Sequence variants of a nanobody against an HPr-rel-A system PqqD family protein

The target was an HPr-rel-A system PqqD family protein from Thioalkalivibrio.

Target sequence: MSVSEESLALIPLPAAHVRAWGESVVVYDQRCGETHVLQPPLIDIFQALQEGPMTPATLFEYLEQRYDATEGDLVDAMQAGLSQLRQHDLIRVSPESRDA

Starting nanobody, numbered sequentially along the chain: EVQLVESGGGVVQPGGSLRLSCAASGFTISDYIMYWYRQAAGIERELIAYIKMNGVTYYVDSVKGRFTISRDNSENTMYLQMNSLRAEDTGLYYCARAGELFGVSRRGTPPLFHWGQGTLVTVSS

In silico complex, binder last:
């Protein structure tokens, strides 16, 4: 896939199941009845994806505007955050994305 | 709820070795950058080493080659192995967790440090 990038998207979530809670965001997943408490940088990843699907490159630009970190440190934090969101089944990754 | 407890300090002769421990509770150490600092009498705390989430380490020149930082994620504990100790290594040693999850901070938000109480290392004959 020399020219394709992954597309990242939130699972469908009703707005009533996402609540701000101090410095955190609480997400209720009605599919399994689990509640997730998100902290930075997970909050910012989640909020970016609420705007719609995007590539990791676009997500990185979103985070770069909001975080003080070296490029390498921010990439590492983004990947760790995506891994946790994927582990909780809150995002999906398309292996072949040509979104415009 | 975040707590860091250092142990393993003591009195040792020059050239000797000590192993310090930093037991953490209230968070998972592998999700943060973890630090060792020291403070000699009359001087501000100084960074000596850190370990990133992916295991990459850093040491200041004065301890490089003599000190080794490590962690045991199953015990949620960080270690500092100190070899070839010198008189100038005498001081109060602190472990610290700094910043937000995964080692980054939102722009405009100062990083919050969590410190242990310290453990005293004395290098003397």
């Amino acid at each position: 896939m020399s020219v394709s990038e992954e597309s990242l998207a939130l699972i469908p979530l009703p707005a009533a199941h996402v609540r701000a809670w101090g410095e955190s965001v609480v997400v209720y997943d009605q599919r399994c009845g689990e509640t997730h408490v998100l902290q930075p940088p997970l909050i910012d990843i989640f909020q970016a994806l609420q705007e719609g699907p995007m590539t990791p490159a676009t997500l990185f630009e979103y985070l770069e505007q909001r975080y003080d970190a070296t490029e390498g440190d921010l990439v590492d934090a983004m990947q760790a955050g995506l891994s946790q969101l994927r582990q909780h089944d809150l995002i999906r990754v398309s292996p072949e994305s040509r979104d415009a | 709820e975040v707590q860091l407890v250092e142990s393993g300090g003591g009195v040792v002769q020059p050239g000797g070795s000590l192993r310090l421990s930093c037991a953490a509770s209230g968070f998972t150490i592998s999700d943060y950058i973890m630090y060792w600092y020291r403070q000699a009498a009359g001087i501000e705390r100084e960074l000596i080493a850190y370990i990133k989430m992916n295991g990459v380490t850093y040491y200041v020149d004065s301890v490089k080659g003599r000190f080794t930082i490590s962690r045991d994620n199953s015990e949620n504990t960080m270690y500092l192995q100190m070899n070839s100790l010198r008189a100038e290594d005498t001081g109060l040693y602190y472990c610290a967790r700094a910043g937000e999850l995964f080692g980054v901070s939102r722009r405009g938000t100062p990083p919050l440090f969590h410190w242990g109480q310290g453990t005293l290392v004395t290098v003397s004959s």

All structures and binding outcomes described here came from computation, and none was measured.

Step 1. The starting nanobody served as the template for L101V, which shortened a CDR3 leucine that rested against target L42. Predicted binding was reduced. The variant could not be placed reliably on the target, possibly because the shorter, β-branched valine lacked the reach to keep that nonpolar contact.

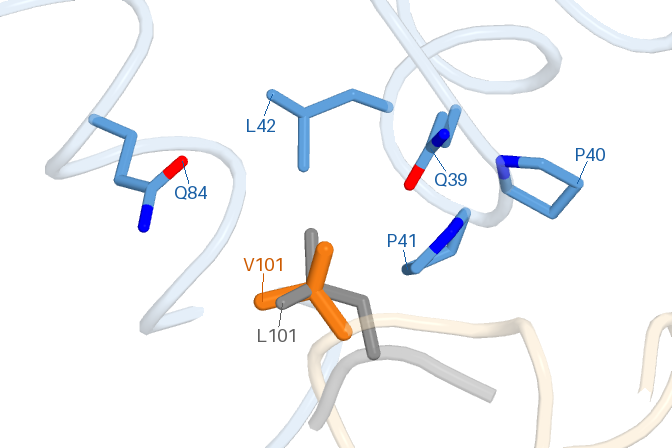
L101V near target Q39, P40, P41, L42 and Q84, with the old side chain in gray, the new one in orange and target residues in blue. Dashes in these pictures mark polar contacts in a single prediction; the description keeps to bonds found in a majority of the models.

Step 2. L101G removed altogether the side chain that met target L42. This replacement was expected to hurt, and no dependable model of the complex emerged. Glycine offers no side chain for packing and may also have loosened the loop.

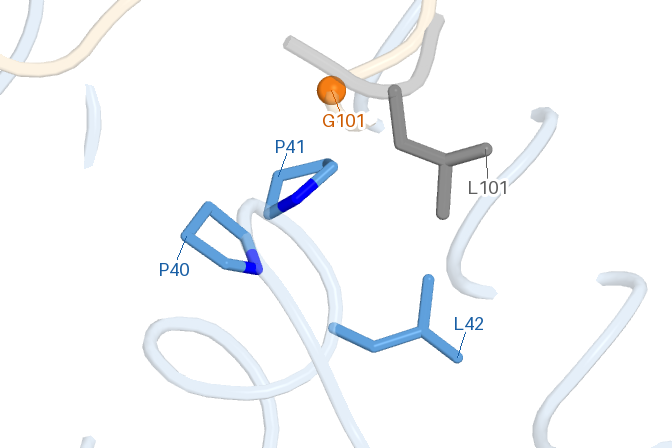
L101G with target P40, P41 and L42.

Step 3. V104W/G108H enlarged two CDR3 residues. V104 had sat against target P41, Y67 and A77, whereas G108 only grazed target D68. The pair was predicted to be severely damaging, and the binding mode became uncertain. Tryptophan may have been too large for the space around valine, although its effect could not be separated from that of the histidine.

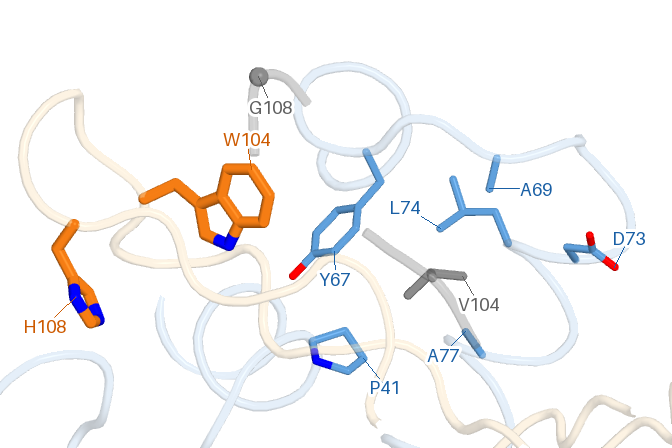
V104W/G108H laid onto the template's pose, with target P41, Y67, A69, D73, L74 and A77.

Step 4. M53F replaced a CDR2 methionine that had no lasting contact with the target. It was predicted to stabilize the complex, and the variant became the template. F53 lay against D76 and A80 on a target helix, suggesting that a broad, rigid ring could settle on a surface that the flexible methionine had left unused.

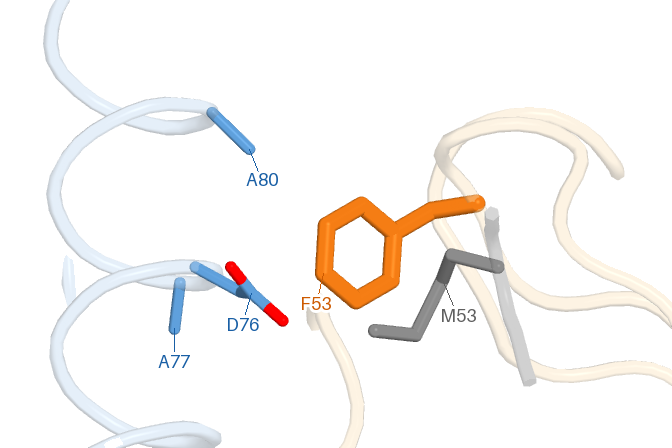
M53F with target D76, A77 and A80.

Step 5. F102S put a small polar residue in place of the CDR3 ring that contacted target P41, A77, A80, G81 and Q84. Predicted binding was sharply reduced, and no credible bound arrangement was found. The small alanines and glycine of the target helix probably leave room for a large nonpolar group, which serine could not supply.

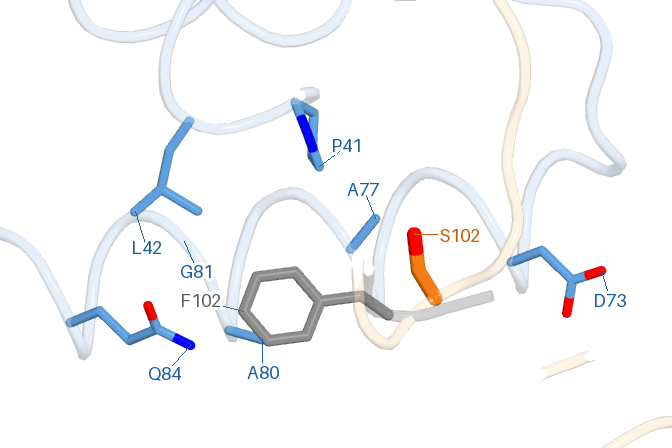
F102S with target P41, L42, D73, A77, A80, G81 and Q84.

Step 6. F53S exchanged the ring lying on target D76 and A80 for serine. The replacement was predicted to destabilize the complex. S53 made no persistent contact, and a new one between binder V104 and target A69 apparently did not compensate. Together with step 4, this pointed to the value of ring packing at position 53.

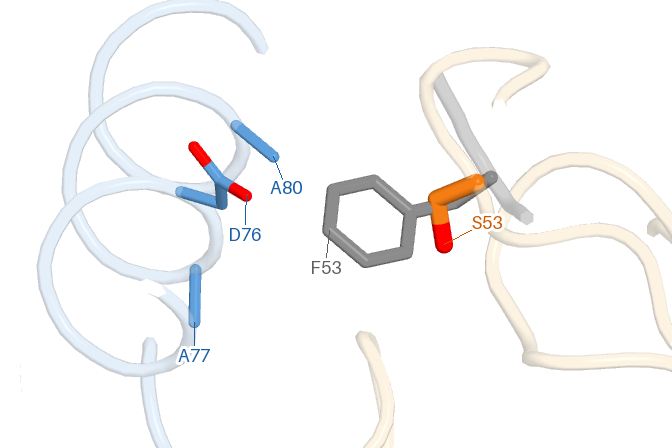
F53S with target D76, A77 and A80.

Step 7. L101D introduced a negative charge at a leucine that, in the current template, touched target P40, P41 and L42. It was expected to hurt greatly. The complex could not be modelled with confidence, plausibly because a carboxylate is costly to strip of water and these nonpolar side chains offer it no partner.

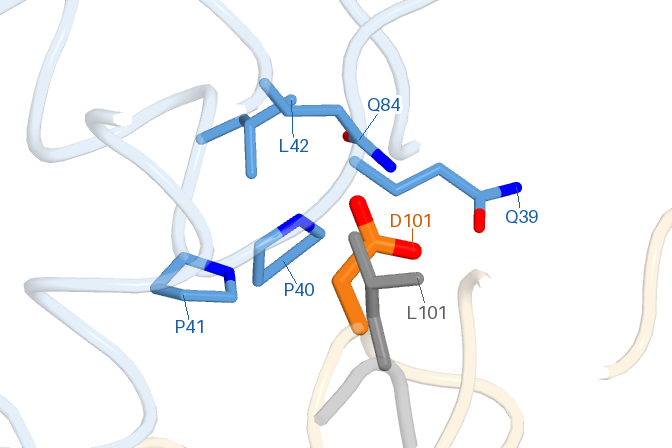
L101D with target Q39, P40, P41, L42 and Q84.

Step 8. R106Q/R107K altered adjacent CDR3 arginines. R106 had lain along target P40 and Y67 and formed a salt bridge with D44. R107 had hydrogen-bonded to the target backbone at E64, Q65 and Y67, paired its own backbone with that of R66, packed against R66 to D68, and formed a salt bridge with D68. Predicted binding was essentially unchanged, and the template was kept. Both salt bridges disappeared, but Q106 still covered P40 and Y67, while K107 packed along Q65 to D68 and retained the bonds to E64 and R66. Packing and backbone pairing therefore seemed to matter more here than the ion pairs.

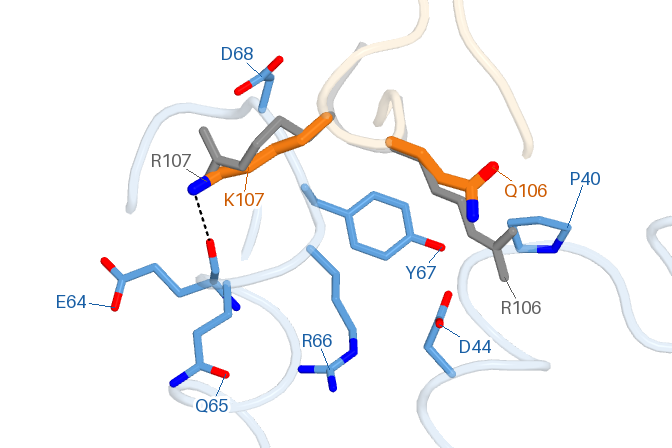
R106Q/R107K with target P40, D44 and E64 to D68.

Step 9. F102L substituted an aliphatic side chain for the ring seated among target P41, A77, A80, G81 and Q84. It was predicted to be highly damaging and left the nanobody without a well-defined placement. Hydrophobicity alone appeared insufficient, implying that the size or flat shape of the ring mattered.

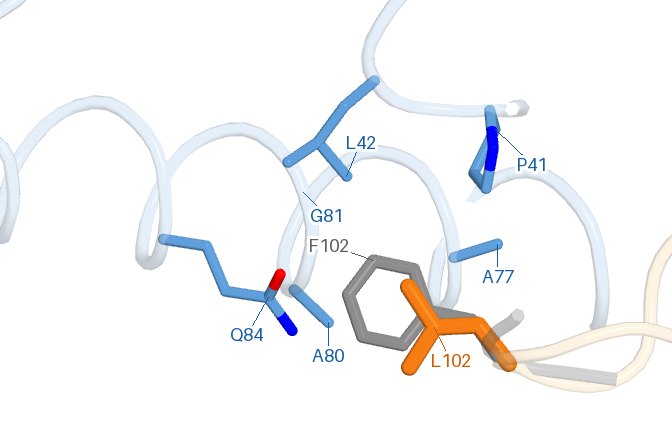
F102L with target P41, L42, A77, A80, G81 and Q84.

Step 10. L101G was applied to the F53-containing template, where the leucine met target P40, P41 and L42. Predicted binding was greatly reduced, with no trustworthy model of the complex. The added CDR2 contact evidently could not stand in for the leucine's packing.

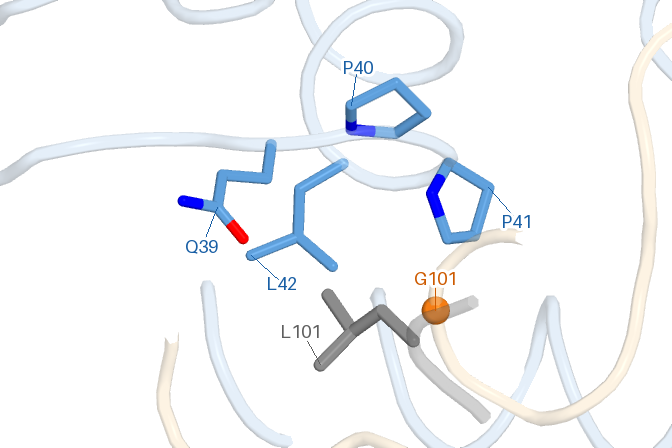
L101G with target Q39, P40, P41 and L42.

Step 11. D31K/R107E reversed two charges. D31 in CDR1 had hydrogen-bonded to target Q84, and R107 had engaged target E64 to D68, including the salt bridge to D68. The pair was predicted to destabilize the complex severely, and new contacts could not be assigned. E107 may have been repelled by target E64 and D68, but loss of the bond to Q84 could also have contributed.

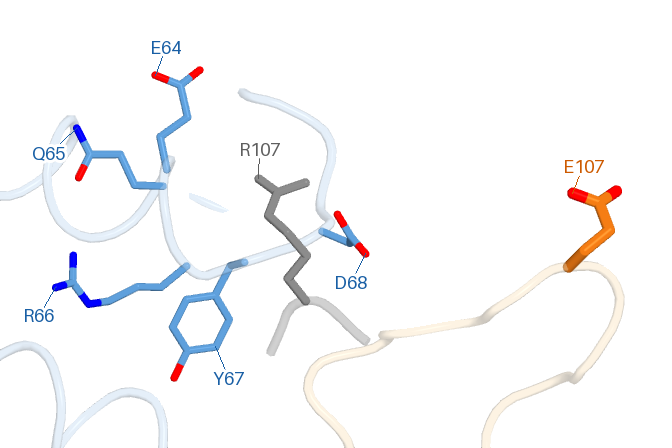
R107E, with the variant laid onto the template's pose, beside target E64, Q65, R66, Y67 and D68.

Step 12. R107I placed a branched, nonpolar residue at the arginine that ran along target E64 to D68. It was predicted to be tolerated, with no clear gain, and was not carried forward. I107 lost the salt bridge and the side-chain hydrogen bonds, yet kept the backbone bond to target R66 and packed against R66, Y67 and D68. As in step 8, contacts that did not require arginine seemed to suffice.

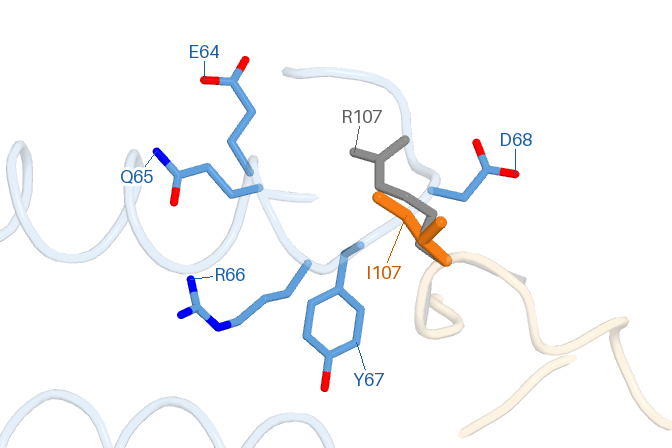
R107I with target E64, Q65, R66, Y67 and D68.

Step 13. I33W enlarged a CDR1 residue that had made no consistent contact with the target. Predicted binding was greatly improved, and this variant, carrying W33 and F53, became the template. W33 packed against target D73, the salt-bridge partner of binder K52. The large indole probably spanned a gap that isoleucine could not, and may have sheltered the ion pair from water.

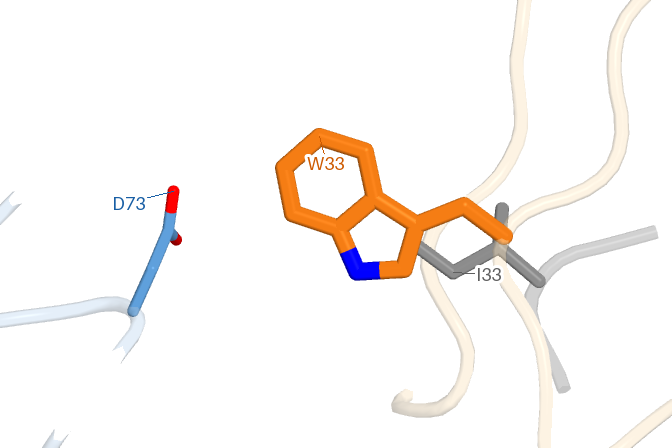
I33W with target D73.

Step 14. W33V/S105R changed the tryptophan resting on target D73 and a CDR3 serine whose backbone bonded to that of target D68. The combination was expected to hurt. R105 kept the backbone bond and added a salt bridge to D68, while V33 no longer engaged the target. The lost packing likely outweighed the new ion pair, though neither replacement was examined alone.

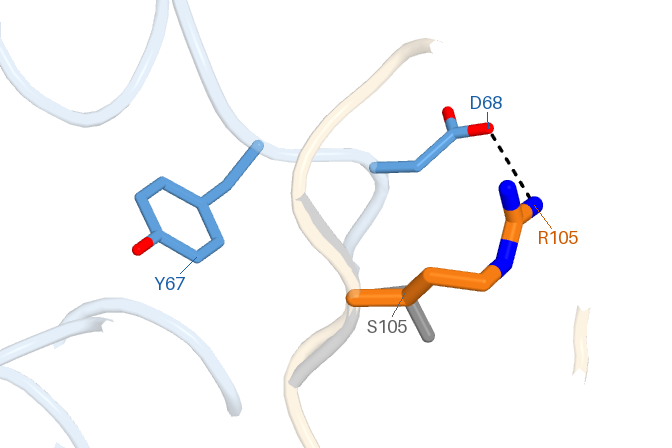
S105R with target Y67 and D68.

Step 15. F102H installed a smaller, more polar ring where phenylalanine contacted target P41, A77, A80, G81 and Q84. Predicted binding was reduced. H102 stayed against A77 and A80 but lost the other contacts. A flat ring thus seemed able to occupy the site, with imidazole filling it less completely.

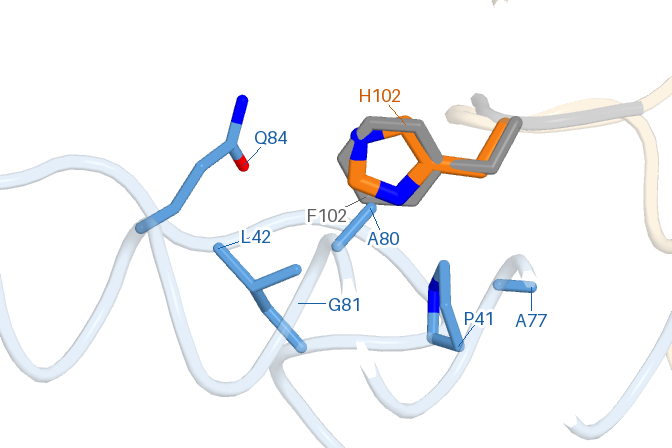
F102H with target P41, L42, A77, A80, G81 and Q84.

Step 16. Y32R/F102V replaced a CDR1 tyrosine that only brushed target Q39, along with the ring lodged between target P41 and the helix bearing A77 to Q84. The pair was predicted to be very damaging, and no reliable complex was obtained. Loss of the ring was the likelier cause, given steps 5, 9 and 15, but an effect of R32 could not be excluded.

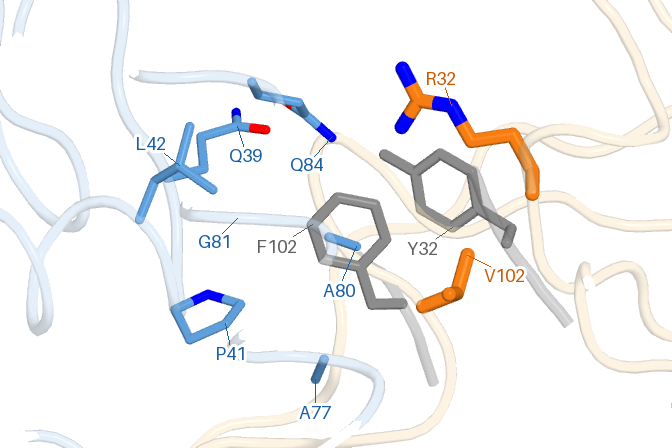
Y32R/F102V with target Q39, P41, L42, A77, A80, G81 and Q84.

Step 17. F53V/R106K altered the ring on target D76 and A80 and the arginine that contacted target P40, Y67 and D44. Predicted binding was much reduced. V53 had no stable contact, and K106 kept the D44 salt bridge and Y67 packing but lost P40. Removal of the ring probably contributed, as in step 6, although the share due to each replacement remained unresolved.

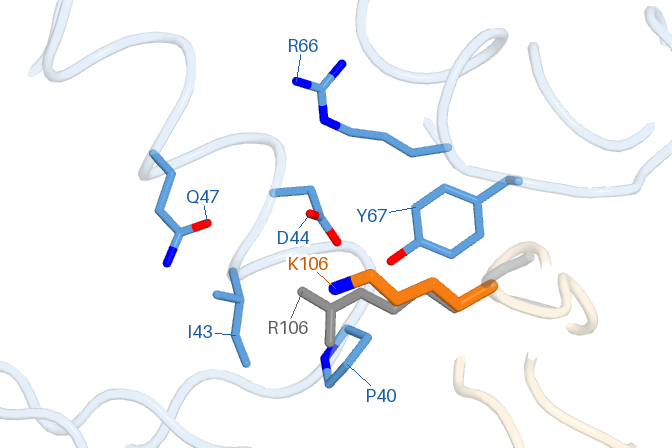
R106K with target P40, I43, D44, Q47, R66 and Y67.

Step 18. E100D shortened an acidic CDR3 residue that had no sustained contact with the target. Predicted binding was about the same, so the template was retained. D100 also stayed off the target, as might be expected of a conservative replacement outside the contact surface.

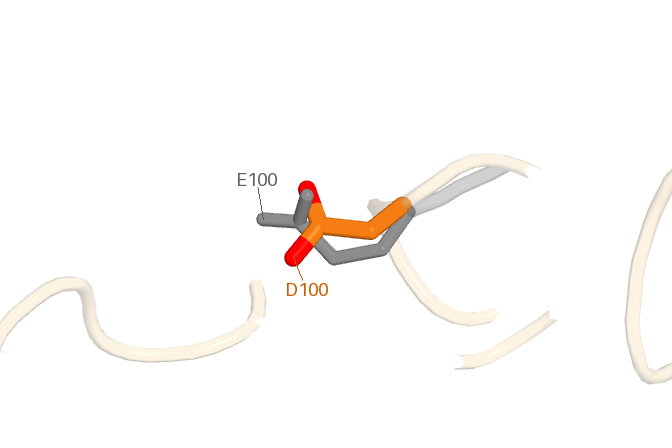
E100D, with no target residue close enough to be drawn.

Step 19. G99D/E100D placed aspartates at two neighboring CDR3 positions, neither of which had steadily touched the target. The pair was predicted to be advantageous and was adopted. D99 only skimmed target Q39 and D100 made no lasting contact, so the contacts did not explain the gain. Because E100D alone had been neutral, G99D was implicated, by itself or with D100, perhaps because replacing glycine restrained the loop.

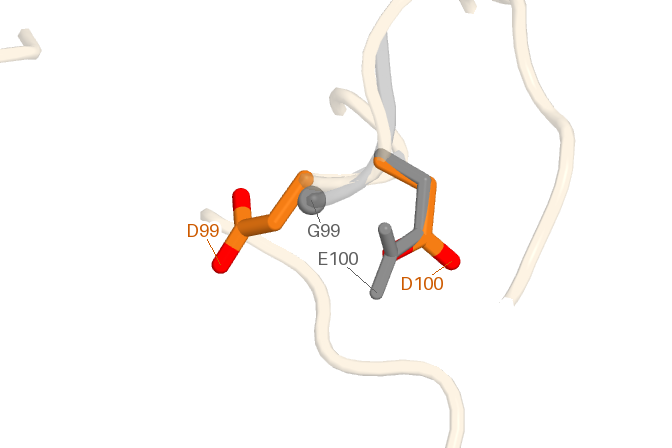
G99D/E100D, with no target residue close enough to be drawn.

The best design of the series carried I33W/M53F/G99D/E100D. Its predicted binding was greatly improved over that of the starting nanobody, and its interface was modelled with confidence.

Final sequence: EVQLVESGGGVVQPGGSLRLSCAASGFTISDYWMYWYRQAAGIERELIAYIKFNGVTYYVDSVKGRFTISRDNSENTMYLQMNSLRAEDTGLYYCARADDLFGVSRRGTPPLFHWGQGTLVTVSS

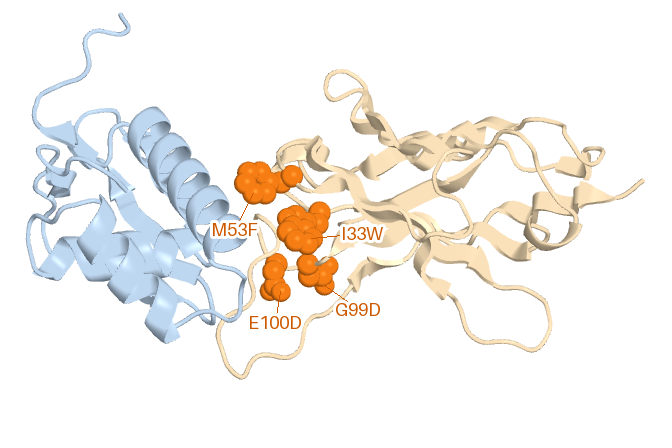
The whole final complex, with the target in pale blue, the binder in pale orange and side chains that differ from the start as orange spheres.

Overall, the predictions favored a binder with a nonpolar CDR3 core: leucine at 101 against the target surface around P40 and P41, phenylalanine at 102 between target P41 and the helix face from A77 to Q84, and valine at 104 against target P41, Y67 and A77. Every replacement tried at 101 or 102 reduced predicted binding, whereas the evidence against bulk at 104 came only from a double replacement. Aromatic residues were favored beside this core, with W33 on target D73 and F53 on target D76, A77 and A80, as was the aspartate pair at 99 and 100. The final model also held polar links from binder D31, K52 and N54 to target Q84, D73 and D76, respectively, none of which was probed alone.

Binder residues 105 to 107 appeared to rely on backbone pairing and packing more than on salt bridges, since R106Q/R107K and R107I were predicted to be tolerated. The predictions argued against shrinking L101 or making it acidic, against giving up the rings at 33, 53 or 102 and, less certainly, against placing a negative charge at 107 near target E64 and D68.